# Fitting an antibody to a DUF6894 protein

How can an antibody grip a surface where acidic loops run alongside hydrophobic side chains? Carboxylates are costly to pull out of water, while nonpolar groups reward only a close fit. That was the problem posed by our target, a DUF6894 domain-containing protein from Methylobacterium, or possibly one domain of it.

Target sequence: MPRYFFDIHDGEFLQDKDGLELANLSAARAEARRALTGLIGCCDEAKDAAHVRVDVRCEGGQRLLAATLLLVVEDIQAASLP

Starting antibody Fv: VH: EVQLVESGGGLVQPGGSLRLSCAASGFTVSSKWMHWVRQAPGKGLEWVASIKASSGSISYADSVKGRFTISADTSKNTAYLQMNSLRAEDTAVYYCARATLHLDHLKIGQYFAYWGQGTLVTVSS VL: DIQMTQSPSSLSASVGDRVTITCRASQSVSSNFLAWYQQKPGKAPKLLIYSTNKLQSGVPSRFSGSRSGTDFTLTISSLQPEDFATYYCQQQYDLLRWTFGQGTKVELK

Here is the predicted structure of the unmutated complex.
Amino acid sequence: MPRYFFDIHDGEFLQDKDGLELANLSAARAEARRALTGLIGCCDEAKDAAHVRVDVRCEGGQRLLAATLLLVVEDIQAASLP
Amino acid sequence: EVQLVESGGGLVQPGGSLRLSCAASGFTVSSKWMHWVRQAPGKGLEWVASIKASSGSISYADSVKGRFTISADTSKNTAYLQMNSLRAEDTAVYYCARATLHLDHLKIGQYFAYWGQGTLVTVSS
Amino acid sequence: DIQMTQSPSSLSASVGDRVTITCRASQSVSSNFLAWYQQKPGKAPKLLIYSTNKLQSGVPSRFSGSRSGTDFTLTISSLQPEDFATYYCQQQYDLLRWTFGQGTKVELK
Repeated sequence: MPRYFFDIHDGEFLQDKDGLELANLSAARAEARRALTGLIGCCDEAKDAAHVRVDVRCEGGQRLLAATLLLVVEDIQAASLP
Repeated sequence: EVQLVESGGGLVQPGGSLRLSCAASGFTVSSKWMHWVRQAPGKGLEWVASIKASSGSISYADSVKGRFTISADTSKNTAYLQMNSLRAEDTAVYYCARATLHLDHLKIGQYFAYWGQGTLVTVSS
Repeated sequence: DIQMTQSPSSLSASVGDRVTITCRASQSVSSNFLAWYQQKPGKAPKLLIYSTNKLQSGVPSRFSGSRSGTDFTLTISSLQPEDFATYYCQQQYDLLRWTFGQGTKVELK
């Protein structure tokens, strides 16, 4: 099975040195999506905006796809409340 | 080289407050997970609080939640632990630690590769 | 919440002995995010093993880690005089929570 590497950009860069054996690029895409949701941490306190990116590389080092998760929390209130 | 230096420990009465500082060099504090770990005299290690300032992520141990506040000041490259409503059981050496990350099956493990020397907090009448 | 129970609480051993320390998790964990630390009196802890079985840079190869179910093990294959210390396991769980075992004191005879 091909080996894919998942590099994380979360304000800092974390290179995947181990990789994961997956059937194909479609499986790697699914893993990238799952990893992103797990990396947007739920904490006691968190920002109203977050940005995390995963780059998928093959064993030869070529980047194959990038997936980005953006979280934005906005207050929705009527203006001019007394 | 990575270096962490804690300060601000001392003697304080129950119900009092104290702010600990962790001055960092060799890296940017806001870009890394920073942790506070304490050790009561003759006892084991206890995780207290964690922050990654760039993502705004913060976590607290249940024993300190609501009383302690972790923060970081990027301009001073320093992490802080504000301790309020102190109790005798908060008496400990407080260590600052920086995590190193390891990816395993797309989950991020944190392990505390860098530690300061610790600062003693004594809560006593 | 996960509790890590270390055994034994203390042990005495001779130079050259094989030493084994175990941490048991109070419930099943899906990750290998367990670390082992060494602490000598008056010093900060030092990371030995991360991710269950990976050796930290600069740590002698006589240290190793393993897992069987909820039991995590630190092994020192041939105890040296400098290995007198207290050892702690640390488990990461629920993404951003950490718990330590209570420690194991290794005393040289």

No binding was measured; every structure and outcome here came from a prediction model. H: and L: mark the antibody's heavy and light chains, each numbered sequentially, and unprefixed residues belong to the target. Each variant was built on, and compared with, the best design so far, the baseline. The starting antibody had no reliable placement on the target.

## 1. H:G56L

We began in CDR-H2, replacing a flexible glycine that had no assignable partner with leucine. The mutation was predicted to be neutral. The antibody's position remained uncertain, and the baseline stood.

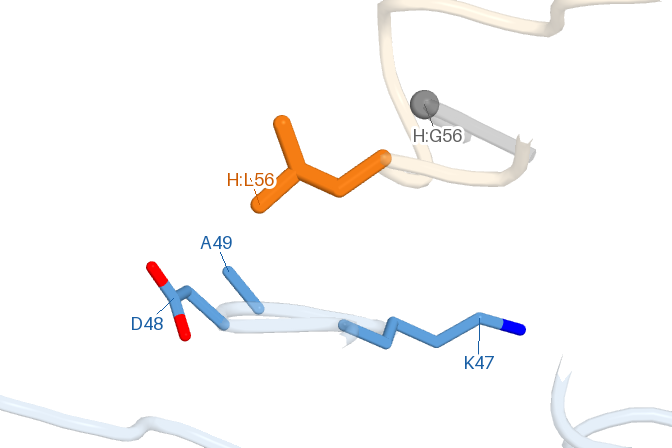
H:G56L is shown near target K47, D48 and A49, with old side chains gray, new ones orange and target residues blue. The close-ups each come from a single predicted structure, whose polar contacts are dashed; the text counts only contacts that most of the models share.

## 2. H:A53G, H:S55N, H:S57D and H:L101I

This variant altered CDR-H2 and swapped a CDR-H3 leucine for its isomer, all at positions without known contacts. Predicted binding was reduced. An extra aspartate might be unwelcome near an acidic surface, but with no settled complex, no single mutation could be blamed.

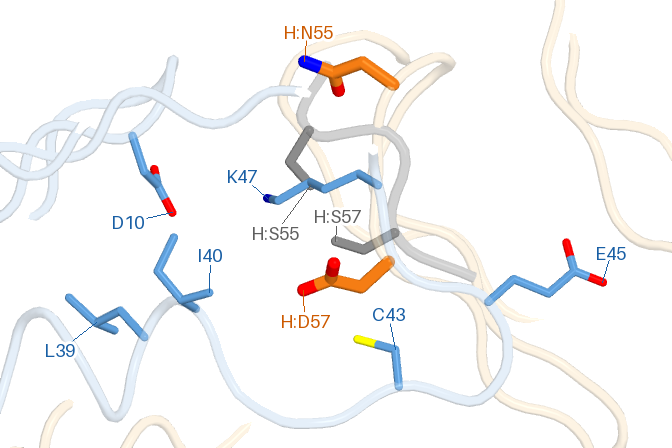
H:S57D and H:S55N are shown with target D10, L39, I40, C43, E45 and K47.

## 3. H:L106K

Here a CDR-H3 leucine, with no defined partner, became a charged lysine. That was predicted to be deleterious. No trustworthy contacts emerged to explain it, though simply adding positive charge was apparently not enough.

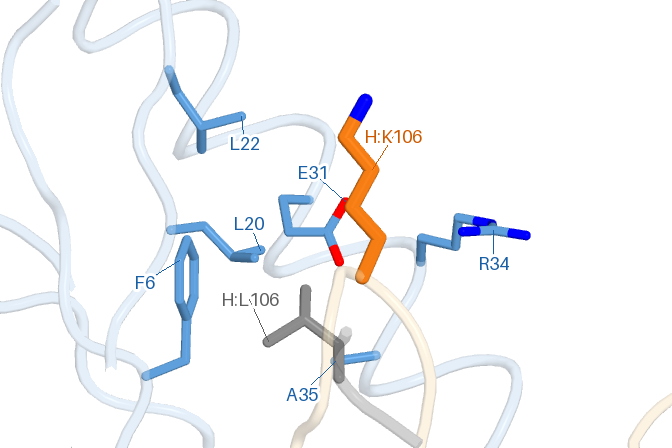
H:L106K is shown with target F6, L20, L22, E31, R34 and A35.

## 4. H:I58L, H:S59K, H:L101Y and H:L103K

Next came lysines in CDR-H2 and CDR-H3, together with a leucine and a tyrosine, again replacing residues whose contacts were unknown. Together they reduced predicted binding. The complex stayed unresolved, leaving the cause open.

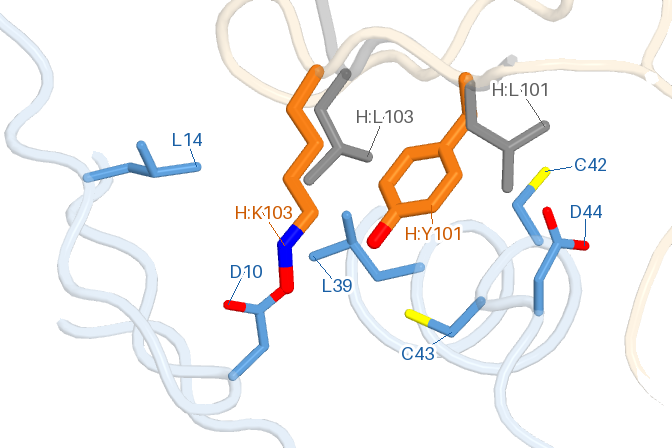
H:L103K and H:L101Y are shown with target D10, L14, L39, C42, C43 and D44, the old binder overlaid on the new pose.

## 5. H:K32Y, H:S54Y, H:G56D and H:L106A

This set touched every heavy-chain CDR, adding aromatic rings and an acid while shortening a leucine. None of the original residues had an established partner. Predicted binding was essentially unchanged, and the placement was still unclear. Opposing effects could have cancelled.

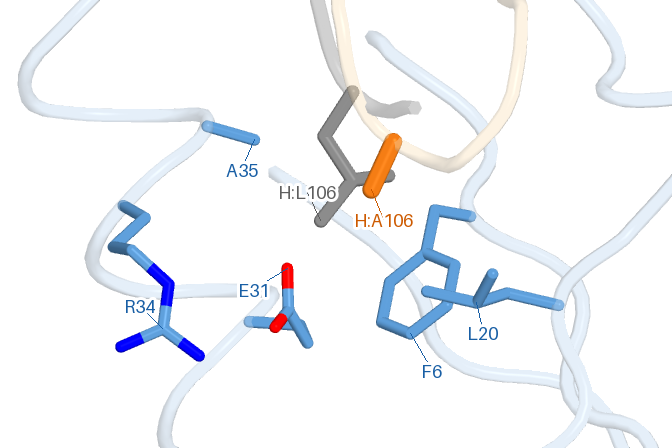
H:L106A is shown with target F6, L20, E31, R34 and A35.

## 6. H:S59D

A CDR-H2 serine with no identifiable contact became aspartate. The mutation was predicted to be deleterious. Repulsion from the acidic target was conceivable, but no dependable structure supported it, and the set containing lysine here had also fared poorly.

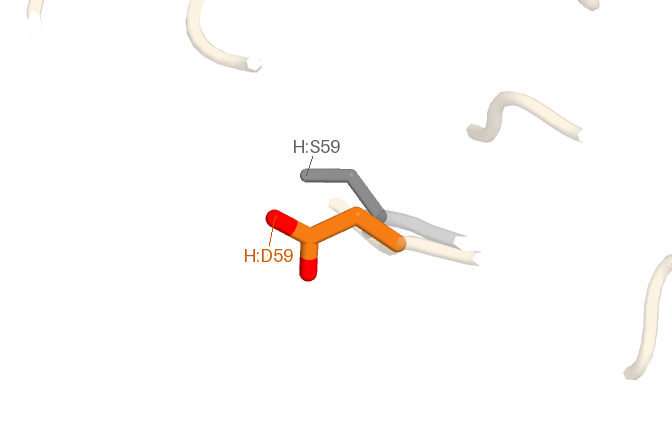
H:S59D is shown with the old binder overlaid on the new pose and no target residue close enough to draw.

## 7. H:H102T

In CDR-H3, a histidine of unknown role gave way to the smaller threonine. Predicted binding was about the same. Threonine made no persistent contact with the target, which may explain the indifference.

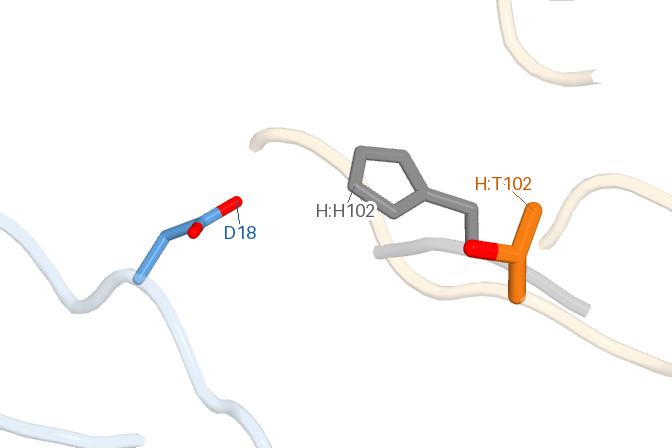
H:H102T is shown with target D18.

## 8. H:H105Q

Another CDR-H3 histidine, likewise without an assigned partner, became glutamine. This was predicted to be neutral. The glutamine only grazed R34, probably too lightly to matter, and the starting antibody remained the baseline.

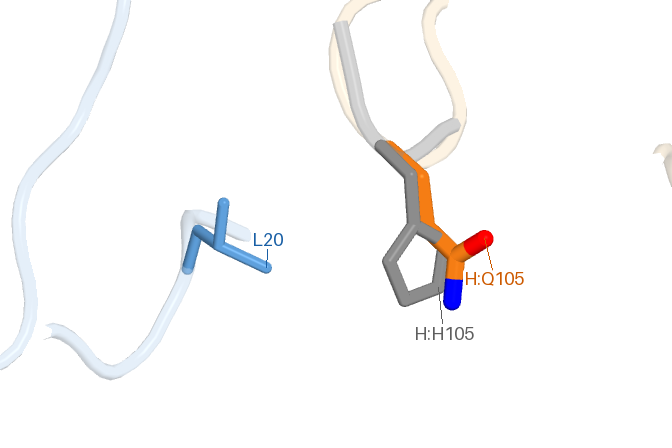
H:H105Q is shown with target L20.

## 9. H:G56V, H:L103F, H:L106Y and L:L96A

This variant put aromatic rings into CDR-H3, valine into CDR-H2 and alanine into CDR-L3, all where contacts were undefined. The combination was predicted to be deleterious. The rings may have been too bulky, although the uncertain geometry could not confirm that.

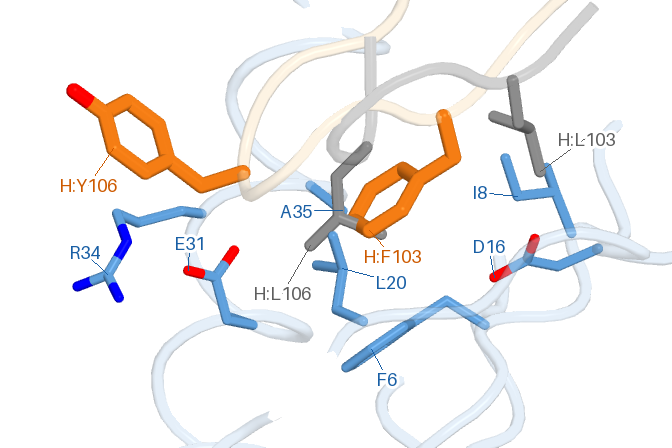
H:L103F and H:L106Y are shown with target F6, I8, D16, L20, E31, R34 and A35.

## 10. H:L101R

We returned to CDR-H3, where H:L101, still without a known partner, became arginine. Predicted binding was improved, and this became the baseline.

The arginine formed salt bridges with D10 and E12 in a target loop and lay against E12 and L14. Its guanidinium could pair with carboxylates while its aliphatic stem supplied packing, which plausibly anchored the antibody. Isoleucine and tyrosine, tried here within larger sets, offered no such charge.

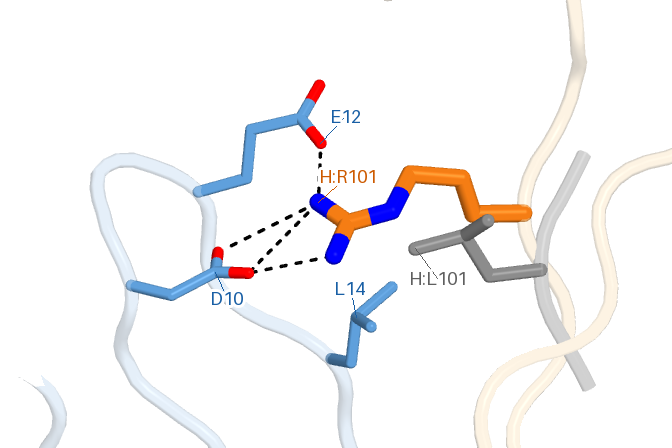
H:L101R is shown with target D10, E12 and L14.

## 11. H:S30D, H:S55R, L:Y93V and L:L96Y

Of these residues, H:S30 and L:Y93 had no lasting contacts, H:S55 brushed K47, and L:L96 lightly touched C42 and C43. The set was predicted to be neutral and was not kept.

H:R55 formed a salt bridge with D10 and hydrogen-bonded to the backbone of L39, while its own backbone paired with that of K47. L:Y96 also bonded to the L39 backbone and rested on G41, C42 and C43. H:D30 and L:V93 stayed unengaged. The contacts did not explain why so much new chemistry brought no net gain.

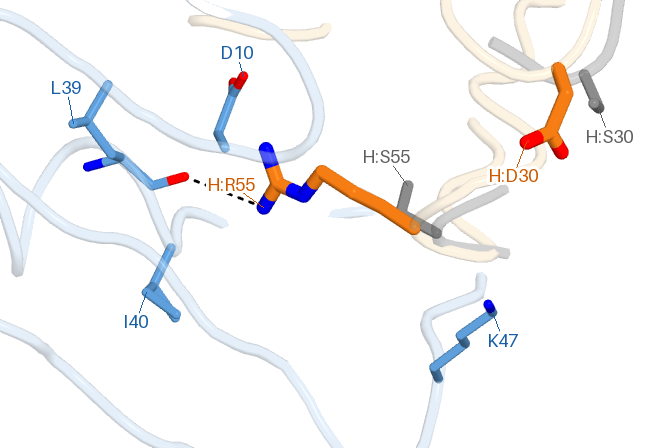
H:S55R and H:S30D are shown with target D10, L39, I40 and K47.

## 12. H:K52R

In CDR-H2, H:K52 lay against E12 and formed a salt bridge with it. Exchanging it for arginine was predicted to be beneficial, and the mutation joined H:L101R in the baseline.

The arginine engaged D10 instead, through a salt bridge and a hydrogen bond to its backbone. Elsewhere, L:L96 settled against C43. Since the charge was the same, the gain probably came from geometry: a broad guanidinium can serve a carboxylate and a backbone carbonyl at once.

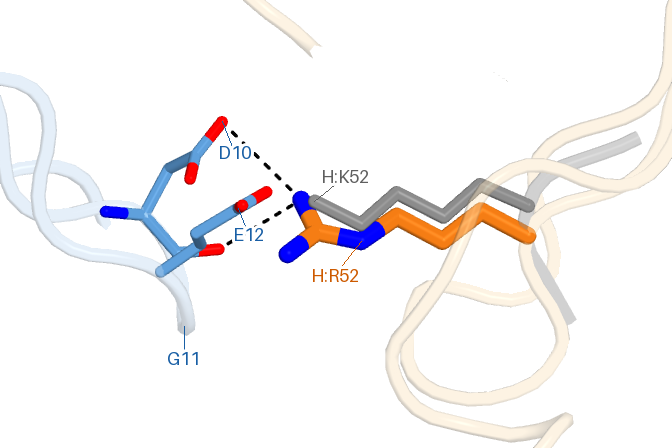
H:K52R is shown with target D10, G11 and E12.

## 13. H:S55R, H:L103A, H:D104S and L:L95R

Before these mutations, H:S55 shared a backbone hydrogen bond with K47, and H:L103 packed against I8, L14 and D16. H:D104 sat near the like-charged D18, while L:L95 skimmed G38 and C42. Predicted binding was improved, and all four were carried forward.

H:R55 lay against D10 and hydrogen-bonded to the backbones of D10, I40 and H51. H:A103 retained only the L14 contact, H:S104 hydrogen-bonded to D18, and L:R95 packed against G38. Nearby, H:H105 reached L20 and H:L106 reached V54. In exchange, backbone hydrogen bonds were lost from H:S54 to K47, H:I58 to E45 and H:Y60 to D44.

Turning a repulsion into a hydrogen bond at D18 was an attractive explanation, but no mutation was tested alone. Recall, too, that H:S55R had already appeared in a neutral set.

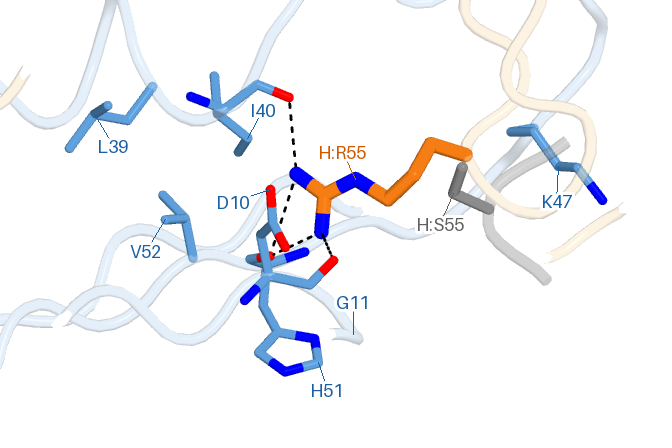
H:S55R is shown with target D10, G11, L39, I40, K47, H51 and V52.

## 14. H:H105G

H:H105 now rested on L20, and glycine removed its side chain entirely. The mutation was predicted to be beneficial and entered the baseline.

The glycine backbone hydrogen-bonded to D16, while H:S104 gained packing against D18 and H:L106 against A32 in the target's helix. Glycine's small size and conformational freedom probably let the loop sit closer. Glutamine, neutral here on the starting antibody, offered neither.

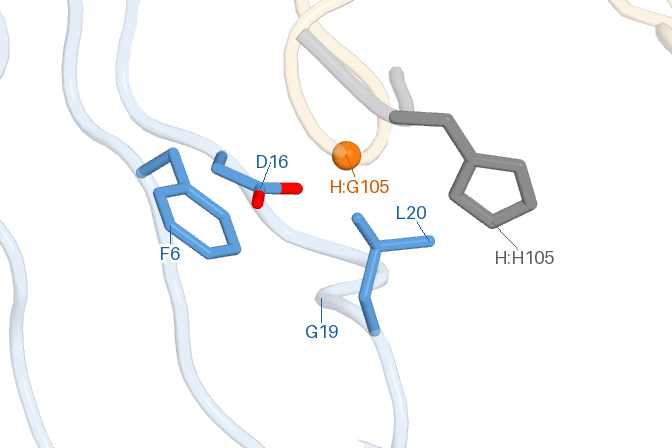
H:H105G is shown with target F6, D16, G19 and L20.

## 15. H:S31G

In CDR-H1, H:S31 had no consistent contact with the target. With glycine in its place, predicted binding was unchanged. The glycine just reached E12, and H:R55 gained a backbone hydrogen bond with C43. Apparently neither mattered much, and the baseline stood.

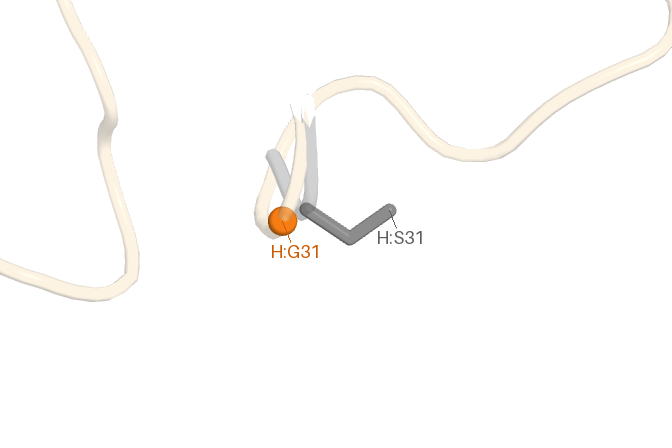
H:S31G is shown with no target residue close enough to draw.

## 16. H:I58V

H:I58 in CDR-H2 hydrogen-bonded through its backbone to D44 and packed against D44 and E45. Trimming it to valine was predicted to be neutral. Valine preserved those interactions, suggesting that the extra carbon was dispensable, and isoleucine stayed.

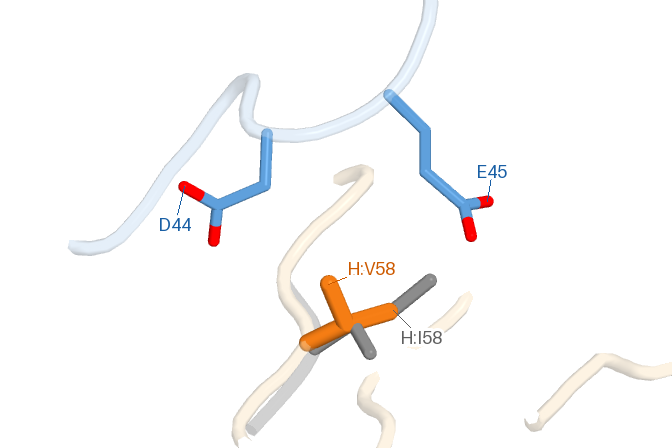
H:I58V is shown with target D44 and E45.

## The resulting design

The best design was variant 14, carrying H:K52R, H:S55R, H:L101R, H:L103A, H:D104S, H:H105G and L:L95R. Its predicted binding was far better than that of the starting antibody, and its interface was modelled with confidence.

Final sequence: VH: EVQLVESGGGLVQPGGSLRLSCAASGFTVSSKWMHWVRQAPGKGLEWVASIRASRGSISYADSVKGRFTISADTSKNTAYLQMNSLRAEDTAVYYCARATRHASGLKIGQYFAYWGQGTLVTVSS VL: DIQMTQSPSSLSASVGDRVTITCRASQSVSSNFLAWYQQKPGKAPKLLIYSTNKLQSGVPSRFSGSRSGTDFTLTISSLQPEDFATYYCQQQYDRLRWTFGQGTKVELK

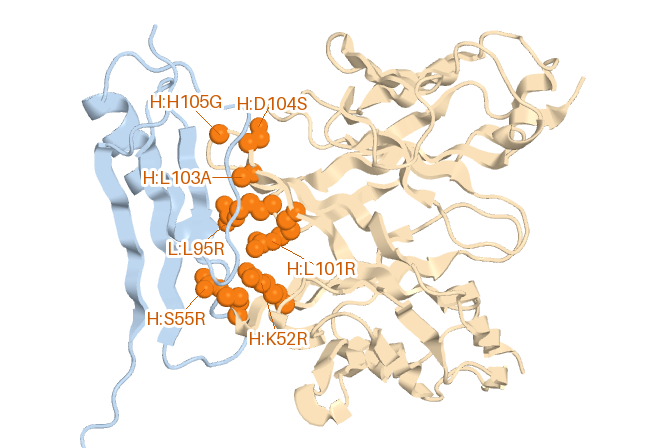
The whole complex is shown with the target pale blue, the binder pale orange and side chains differing from the start as orange spheres.

## What this target wanted

The predictions most clearly favored arginine at H:101 and H:52, facing the loop bearing D10 and E12, with support from H:K32. H:R55 added hydrogen bonds to the target backbone, though its own benefit was never isolated. The rest of CDR-H2 relied largely on backbone bonds to G41, D44, E45 and K47.

In CDR-H3, the models favored a small stretch, H:A103, H:S104 and H:G105, running past L14, D16 and D18, with direct evidence for the glycine. Aliphatic residues then covered the hydrophobic patch: H:L106 against F6, E31, A32, A35 and V54, and H:I108 against I8, L14 and L39. The light chain contributed a salt bridge from L:K54 to D18 and packing from L:R95 on G38.

The predictions argued against lysine at H:106 and aspartate at H:59, both tested only on the poorly placed starting antibody. More tentatively, they disfavored an acid beside D18 and aromatic bulk at H:103 and H:106. Overall, they favored positive charge where it met a carboxylate, nonpolar side chains over the hydrophobic patch, and a loop slim enough to bring both into reach.